Redesigning a minibinder for nitrogen regulatory protein P-II

The target was nitrogen regulatory protein P-II from Pseudomonadota.

Target sequence: MQKHEAKRVEIMIETVMLRRLTEALQSADVTGWSVLPVLGGSGRSGTWSREGQISRGTGMVQVVCLIRPEKLEPLLEAVYLVVERHIGVISVSDVKVLRAERF

Starting binder sequence: SKLAEFFADVIAYADANGLTSLLIQNESDEDEDDYYYDDDDYRDYSPRINLSDANGVVAAIFTASQRGGVLRVSRTDLR

A model of the two together, with the target as the first chain:
């Protein structure tokens, strides 16, 4: 079985910014991602939860991409501009992928 | 763009030094409202990138500051 090097990119952002984020991913030729709702959390701005009041604050989502390493630079350029003006975090890790046809 | 070159340099440094993860966040929470101009060359931004080794220990920090179209880059080696 052949292993393939990949990058896992995790982007946590406000839900209201999701469309702009996915547009940026498409512009960087990223063809797949998953969106995970965030039920609540704690961070620099304190603790929040979706159970409290959804309209009071922005909910958060996490977007996860597995990409080929050569796509990392254009991905970061495209998504940083979406994230930098809002609450958000981008993390990148090295991973190995066993089923490359899914990229 | 100068931002793309900055990310490319950070990625190359991480690869060359076996630093396996990147965390990117804004350096400032706000209070500096310098982005009223929409041109990328006039945007003030201060990305901060932590590079960690396989144990999760931060080994280097890259910061960039763009003011008036000039990008300044700093690296702090924590090893």
């Amino acid at each position: 079985m052949q292993k393939h090097e990949a990058k896992r990119v995790e982007i946590m952002i406000e839900t209201v910014m999701l469309r702009r984020l996915t547009e940026a991913l498409q512009s960087a030729d990223v063809t797949g991602w998953s969106v995970l709702p965030v039920l609540g959390g704690s961070g620099r701005s304190g603790t929040w939860s979706r159970e409290g009041q959804i309209s009071r604050g922005t909910g958060m989502v996490q977007v996860v991409c597995l990409i080929r390493p050569e796509k990392l630079e254009p991905l970061l350029e495209a998504v940083y501009l979406v994230v930098e003006r809002h609450i958000g975090v981008i993390s990148v890790s090295d991973v190995k992928v066993l089923r490359a046809e899914r990229f | 763009s100068k931002l793309a070159e900055f990310f490319a340099d950070v990625i190359a440094y991480a690869d060359a030094n076996g630093l396996t993860s990147l965390l990117i966040q804004n350096e400032s929470d706000e209070d500096e409202d310098d982005y009223y101009y929409d041109d990328d060359d006039y945007r003030d931004y201060s990305p901060r990138i932590n590079l960690s080794d396989a144990n999760g220990v931060v080994a280097a920090i890259f910061t960039a500051s763009q003011r008036g179209g000039v990008l300044r880059v700093s690296r702090t080696d924590l090893r």

Every structure and binding outcome described here was computed, and none was measured.

The first round combined the binder substitutions Ile11Glu and Leu23Phe, and predicted binding was weaker. In the starting design, Ile11 on the first helix rested against the target's Leu72 and Glu73, while Leu23 on the first strand grazed target residues Val89, Ile90 and Ser91. The variant could not be placed reliably on the target. A glutamate facing Glu73 would plausibly be repelled, although the bulkier phenylalanine may also have mattered. The starting design remained the parent, the best design so far and the basis for the next round.

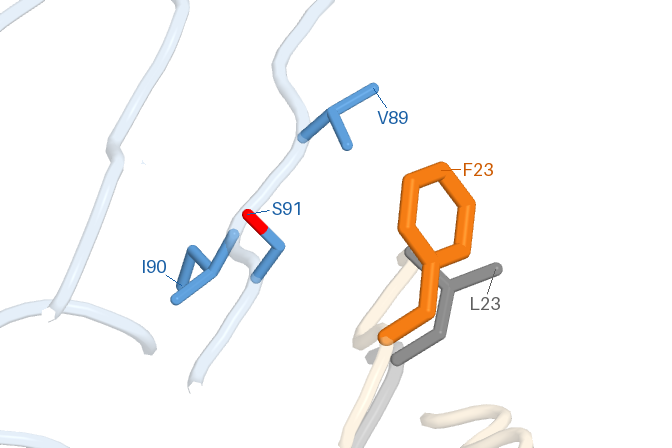
Leu23Phe is shown with the old side chain in gray, the new one in orange and the target's Val89, Ile90 and Ser91 in blue. Each close-up shows one of several predicted models, with close polar atoms joined by dashes; the description keeps to bonds found in a majority of the models.

Round two tested Ile11Asp alone, and the predicted effect was negative. No dependable binding arrangement emerged. Aspartate offers little hydrocarbon surface to the target's Leu72 and shares the charge of its Glu73, which suggests that this site prefers a nonpolar partner. Ile11 stayed.

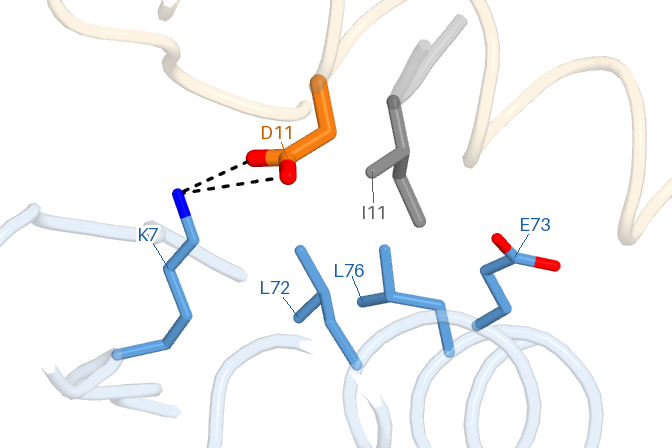
Ile11Asp is shown with the target's Lys7, Leu72, Glu73 and Leu76.

In round three, Val73Ala improved the modelled interface. This position on the binder's fourth strand had no persistent contact with the target as either residue. Elsewhere, binder Thr20 settled against target Asp94, and binder Leu23 against target Ser91. The smaller side chain may have adjusted the binder's fold so that its first strand sat more snugly. The variant became the parent.

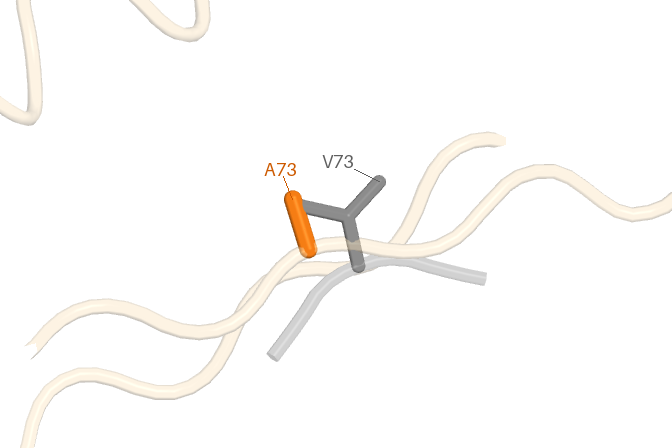
Val73Ala is shown, with no target residue near enough to draw.

Glu30Tyr, in round four, left predicted binding essentially unchanged. The glutamate, in a binder loop, had no lasting partner on the target, and the tyrosine only brushed the target's Arg85. So glancing a contact apparently added little, and the parent was retained.

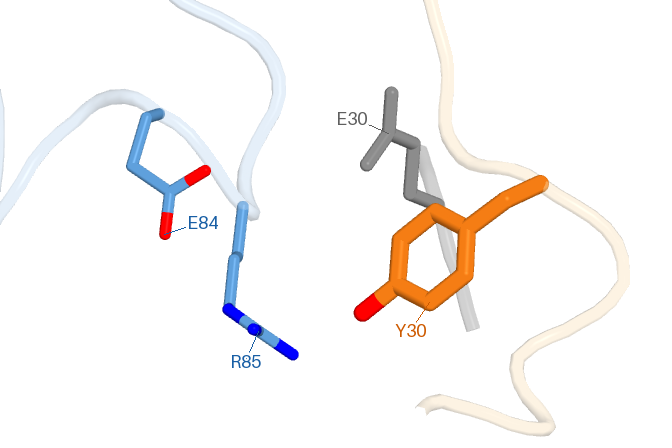
Glu30Tyr is shown near the target's Glu84 and Arg85.

Round five introduced Ile24Thr, and the design was predicted to bind far more weakly. Ile24, on the binder's first strand, had nestled among the target's Leu76, Tyr80 and Ile90 while forming a backbone hydrogen bond with Ile90. With threonine, the binder's placement became uncertain. Threonine is branched like isoleucine but smaller and polar, so it probably underfilled this hydrophobic patch and brought in a poorly satisfied hydroxyl. The substitution was dropped.

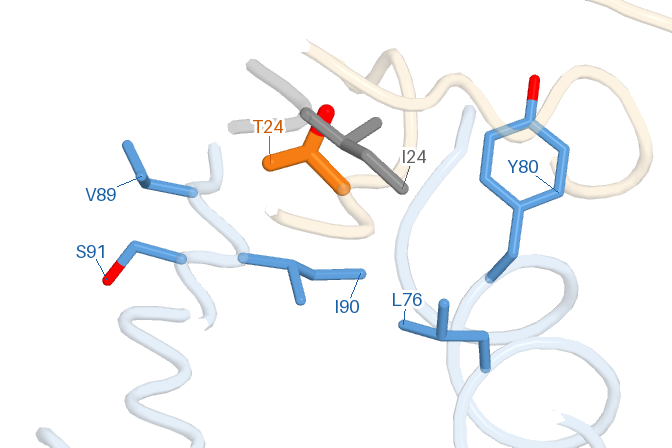
Ile24Thr is overlaid on the parent's pose, with the target's Leu76, Tyr80, Val89, Ile90 and Ser91.

Leu22Val and Leu23Pro came together in round six, and the modelled interface deteriorated sharply. Binder Leu22 had met target Val92 through both side chain and backbone, and binder Leu23 had leaned on target Ser91. No convincing complex was obtained for the variant. Proline lacks a backbone amide hydrogen and fits poorly in strands, so it may have distorted the pairing between binder and target strands, though the shorter valine could share the blame. Both leucines were kept.

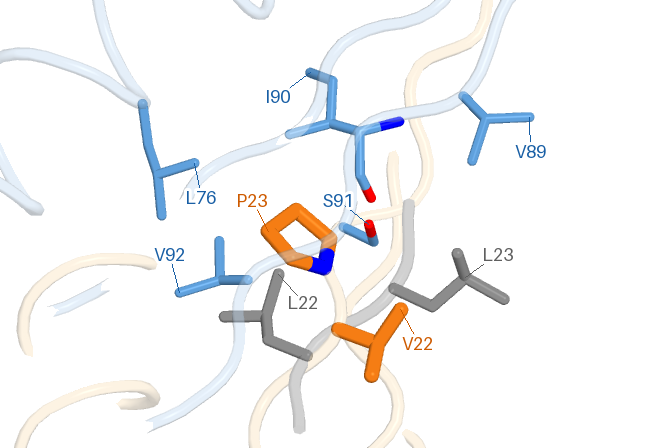
Leu22Val and Leu23Pro are overlaid on the parent's pose, with the target's Leu76 and Val89 through Val92.

With Phe7Trp and Asp40Phe in round seven, the design was predicted to bind worse. Phe7 on the binder's first helix had lain against the target's Leu76, Glu77 and Tyr80, whereas Asp40, in a binder loop, only skimmed target Leu81. The new side chains could not be located with confidence. Tryptophan may have been too large for the site, but its effect could not be separated from that of the loop change. The parent stood.

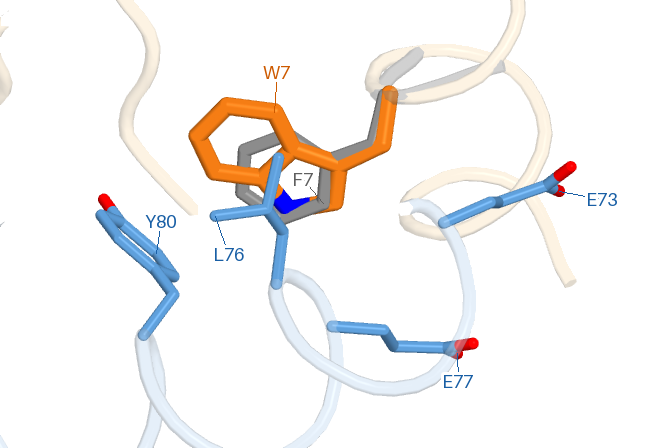
Phe7Trp is shown with the target's Glu73, Leu76, Glu77 and Tyr80.

Round eight brought Ala8Lys, Glu30Tyr and Asp44Asn, and predicted binding was stronger. On the binder's first helix, Lys8 touched target Glu73 just as alanine had. In the binder's loops, Tyr30 found no stable contact, and Asn44 gave up the aspartate's faint contact with target Arg85. A positive charge near Glu73 could have helped, as could removing acidic groups from a very acidic binder, but the contacts singled out no cause. All three substitutions entered the parent.

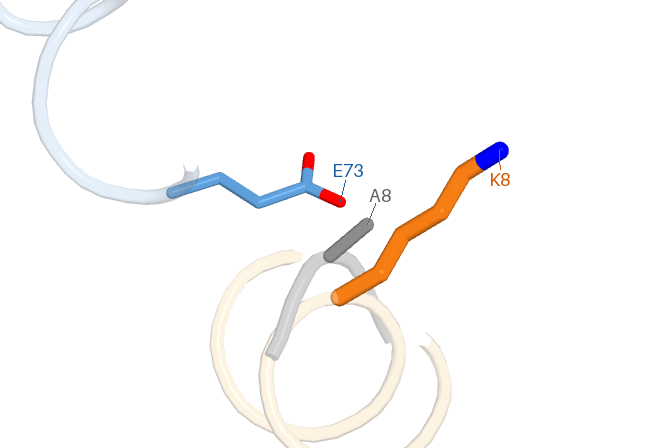
Ala8Lys is shown beside the target's Glu73.

Round nine paired Lys8Tyr with Ile24Leu, for a negative predicted effect. Binder Tyr8 still reached target Glu73. Binder Leu24 kept the backbone hydrogen bond and the packing with target Tyr80 and Ile90, but lost target Leu76. The binder also shifted: its Asp15 gained a salt bridge to target Lys7, and its Asn26 exchanged a hydrogen bond to target Tyr80 for one to the backbone of target Val83. Leucine's different branching may have suited the patch less well, although the tyrosine could also have contributed. Neither was adopted.

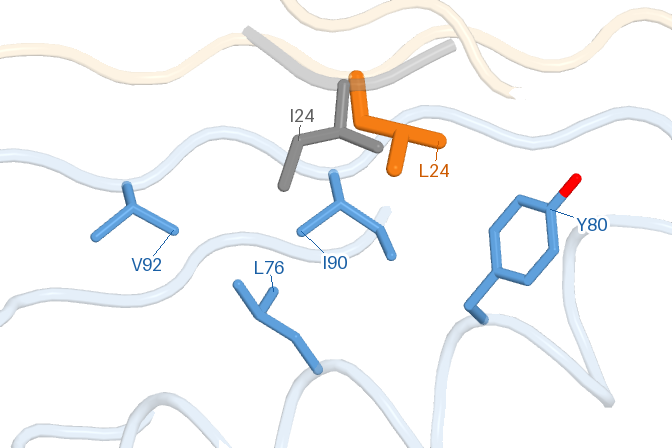
Ile24Leu is shown among the target's Leu76, Tyr80, Ile90 and Val92.

After Ala12Asp and Pro47Val in round ten, the design was predicted to bind more tightly. Position 12 on the binder's first helix had no regular target contact before or after. On its second strand, Val47 lay against target Tyr80 as proline had, and the backbone of neighbouring Ser46 gained a hydrogen bond to that tyrosine. Meanwhile, Tyr80 lost its packing with binder Leu3 and its hydrogen bond with binder Asn26. Valine favors strands and may have let the backbone align better, though it was not tested alone. Both substitutions were carried forward.

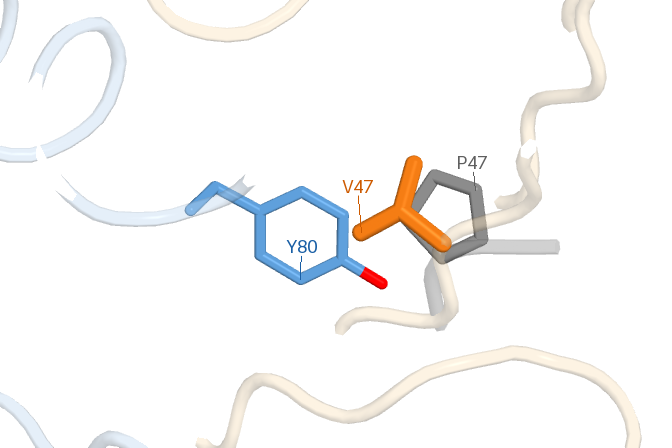
Pro47Val is shown next to the target's Tyr80.

Round eleven combined Lys8Arg, Asn26Ile and Arg43Tyr, and predicted binding was much weaker. In the parent, Lys8 touched target Glu73, and loop residue Asn26 lay against target Glu84 and hydrogen-bonded to its backbone. The binder's Arg43, also in a loop, formed a salt bridge with target Glu84, hydrogen-bonded to the backbone of target Leu81 and pressed against both Leu81 and the like-charged target Arg85. The variant had no well-defined placement. Losing these polar links is a plausible cause, but no single substitution could be blamed, and all were discarded.

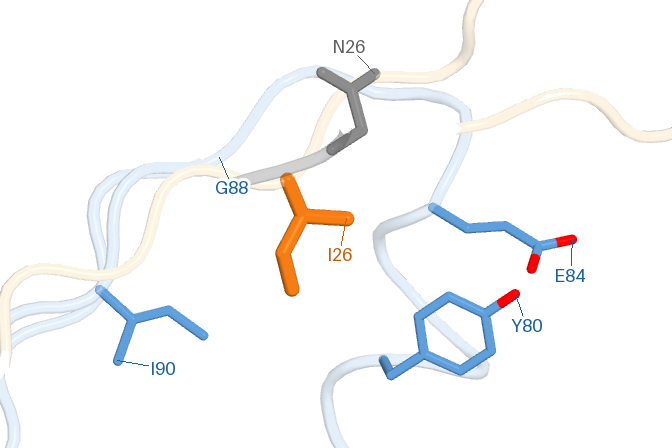
Asn26Ile is shown with the target's Tyr80, Glu84, Gly88 and Ile90.

Arg48His, in round twelve, had a strongly negative predicted effect. Arg48 on the binder's second strand had made only marginal contact with the target's Thr47, yet with histidine the complex could no longer be modelled reliably. The contacts did not explain so large a loss. The arginine stayed.

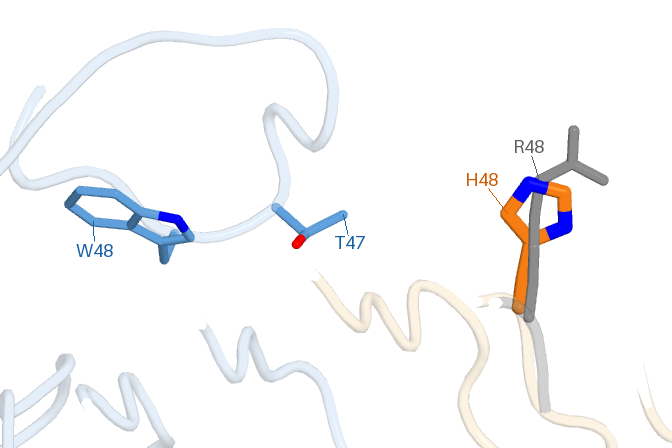
Arg48His is shown near the target's Thr47 and Trp48.

In round thirteen, Ala4Ser and Lys8Ala were about neutral for predicted binding. On the binder's first helix, Ser4 preserved alanine's contact with target Glu77 and added a hydrogen bond to target Glu73, which Ala8 also still touched. Binder Ser1 lost its hydrogen bond to Glu77. Gains and losses may have cancelled, or the charge of Lys8 may have mattered little. The parent was unchanged.

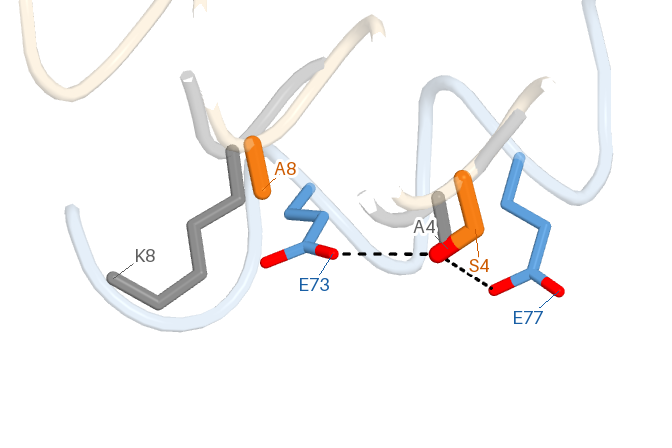
Ala4Ser and Lys8Ala are shown with the target's Glu73 and Glu77.

Round fourteen tried Ile24Val with Asn44Glu, and the design was predicted to bind far worse. Like leucine before it, binder Val24 retained the backbone hydrogen bond and the contacts with target Tyr80 and Ile90 but missed target Leu76. Binder Glu44 lightly touched target Glu84 and Arg85, where asparagine had brushed only Arg85. The repeated loss of Leu76 suggested that isoleucine's shape mattered, although an added negative charge near Glu84 might also have hurt. The pair was rejected.

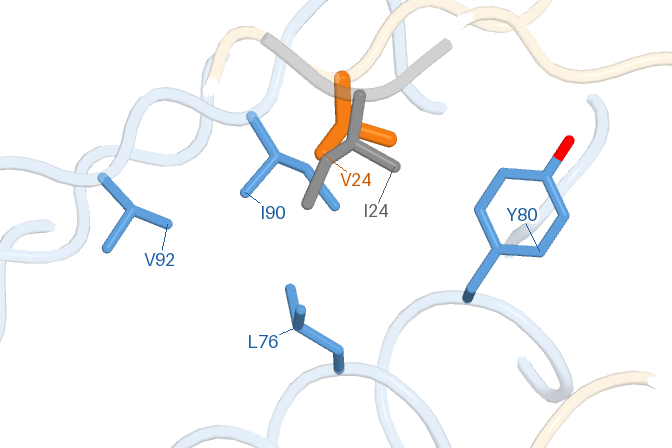
Ile24Val is shown among the target's Leu76, Tyr80, Ile90 and Val92.

Arg43Glu followed in round fifteen, and predicted binding held about level. The glutamate kept none of the arginine's contacts with the target's Leu81, Glu84 and Arg85. Perhaps the salt bridge had been offset by repulsion from Arg85, or perhaps these loop contacts were worth little to begin with. A residue can look well connected and still be replaceable. The parent kept Arg43.

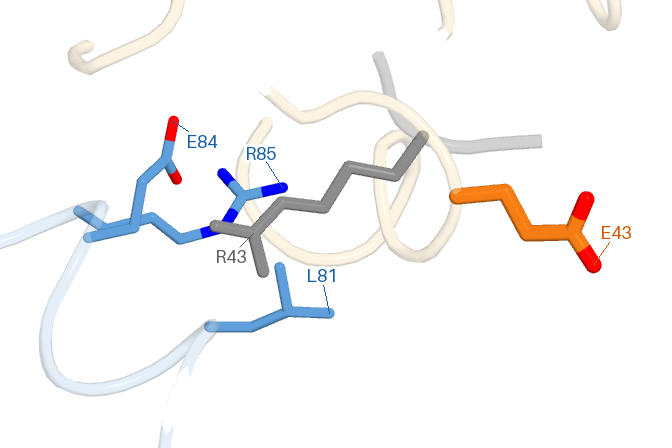
Arg43Glu is shown with the target's Leu81, Glu84 and Arg85.

Round sixteen made the single substitution Ile49Leu, and the modelled interface deteriorated greatly. Neither residue at this position on the binder's second strand consistently touched the target, and the only new contact was a hydrogen bond from binder Asn26 to the backbone of target His86. That left the result unexplained, though isoleucine's greater preference for strands may have supported the binder's fold. Ile49 was retained.

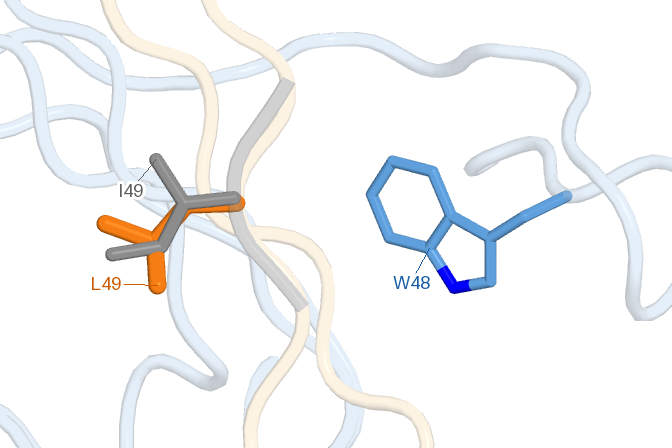
Ile49Leu is shown near the target's Trp48.

For Ser65Thr and Leu71Phe in round seventeen, the predicted effect was positive. These positions, on the binder's third and fourth strands, had no sustained target contact in either form. Elsewhere, the backbone of binder Ser46 gained a hydrogen bond to target Glu84, while binder Ser1 lost its bond to target Glu77. The benefit was presumably indirect, perhaps from threonine's strand preference or fuller internal packing by phenylalanine. This variant became the parent.

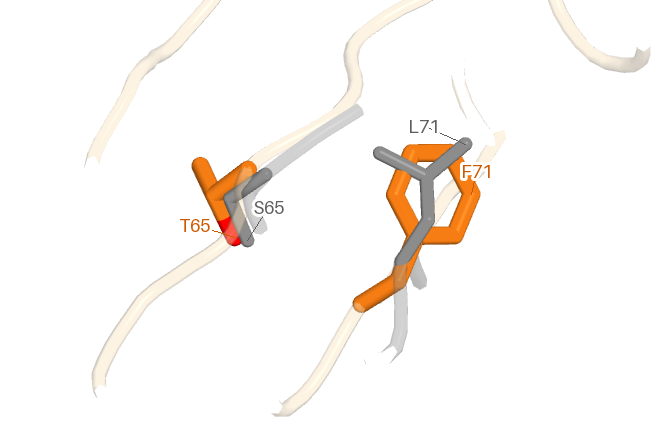
Ser65Thr and Leu71Phe are shown, with no target residue near enough to draw.

Round eighteen joined Phe7Leu to Ile24Val, and the design was predicted to bind much more weakly. The binder's Phe7 and Ile24 had both contacted target Leu76 and Tyr80, one from the helix and the other from the strand. With both shortened, no trustworthy binding arrangement appeared, probably because too little of the hydrophobic patch was covered. Neither substitution was kept.

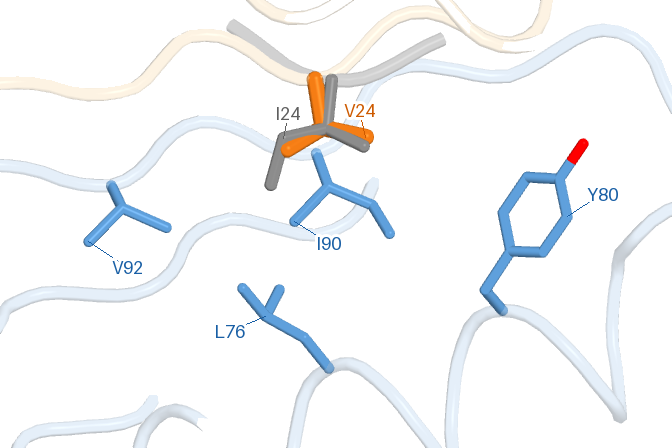
Ile24Val is shown with the target's Leu76, Tyr80, Ile90 and Val92.

In round nineteen, Gln25Met and Ser46Asp made predicted binding far weaker. On the binder's first strand, Gln25 had offered a backbone hydrogen bond to target Tyr80, whereas Met25 merely grazed target Gly88. On its second strand, Asp46 kept the backbone bond to Tyr80 but lost the one to target Glu84, which binder Tyr45 now touched. Repulsion between the aspartate and Glu84 may have displaced the backbone, though either substitution could have been responsible. Both were set aside.

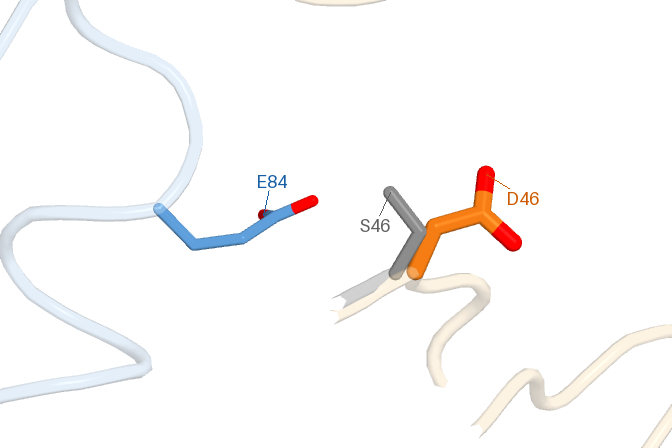
Ser46Asp is shown beside the target's Glu84.

The best design overall was the parent from round seventeen, which was predicted to bind far better than the starting design and had a confidently modelled interface. It carried Ala8Lys, Ala12Asp, Glu30Tyr, Asp44Asn, Pro47Val, Ser65Thr, Leu71Phe and Val73Ala.

Final binder sequence: SKLAEFFKDVIDYADANGLTSLLIQNESDYDEDDYYYDDDDYRNYSVRINLSDANGVVAAIFTATQRGGVFRASRTDLR

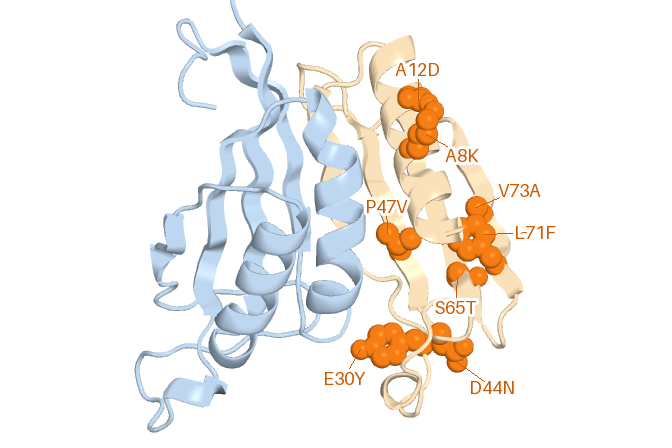
The whole final complex is shown with the target in pale blue, the binder in pale orange and the side chains that differ from the start as orange spheres.

Against this target, the predictions favored a binder strand whose Thr20, Leu22 and Ile24 paired backbone to backbone with the target's Asp94, Val92 and Ile90. They also favored closely fitted nonpolar side chains: isoleucine at binder position 24 to reach target Leu76, Tyr80 and Ile90, phenylalanine at 7 against target Leu76 and Tyr80, and isoleucine at 11 beside target Leu72. Backbone hydrogen bonds from binder Gln25, Asn26 and Ser46 to target Tyr80, and from Ser46 to target Glu84, bordered this core, with binder Val47 also resting on Tyr80. Binder positions 8, 30 and 43 appeared more forgiving.

The predictions argued against an acidic residue at binder position 11 and against polar, shorter or differently branched replacements at 24. With less certainty, because the substitutions came in groups, they disfavored resizing Phe7, putting proline in the pairing strand and adding acidic residues near target Glu84. Positions with little or no target contact also deserved care: the binder's Arg48 and Ile49 were best left alone, while changes in its third and fourth strands improved predicted binding from outside the interface.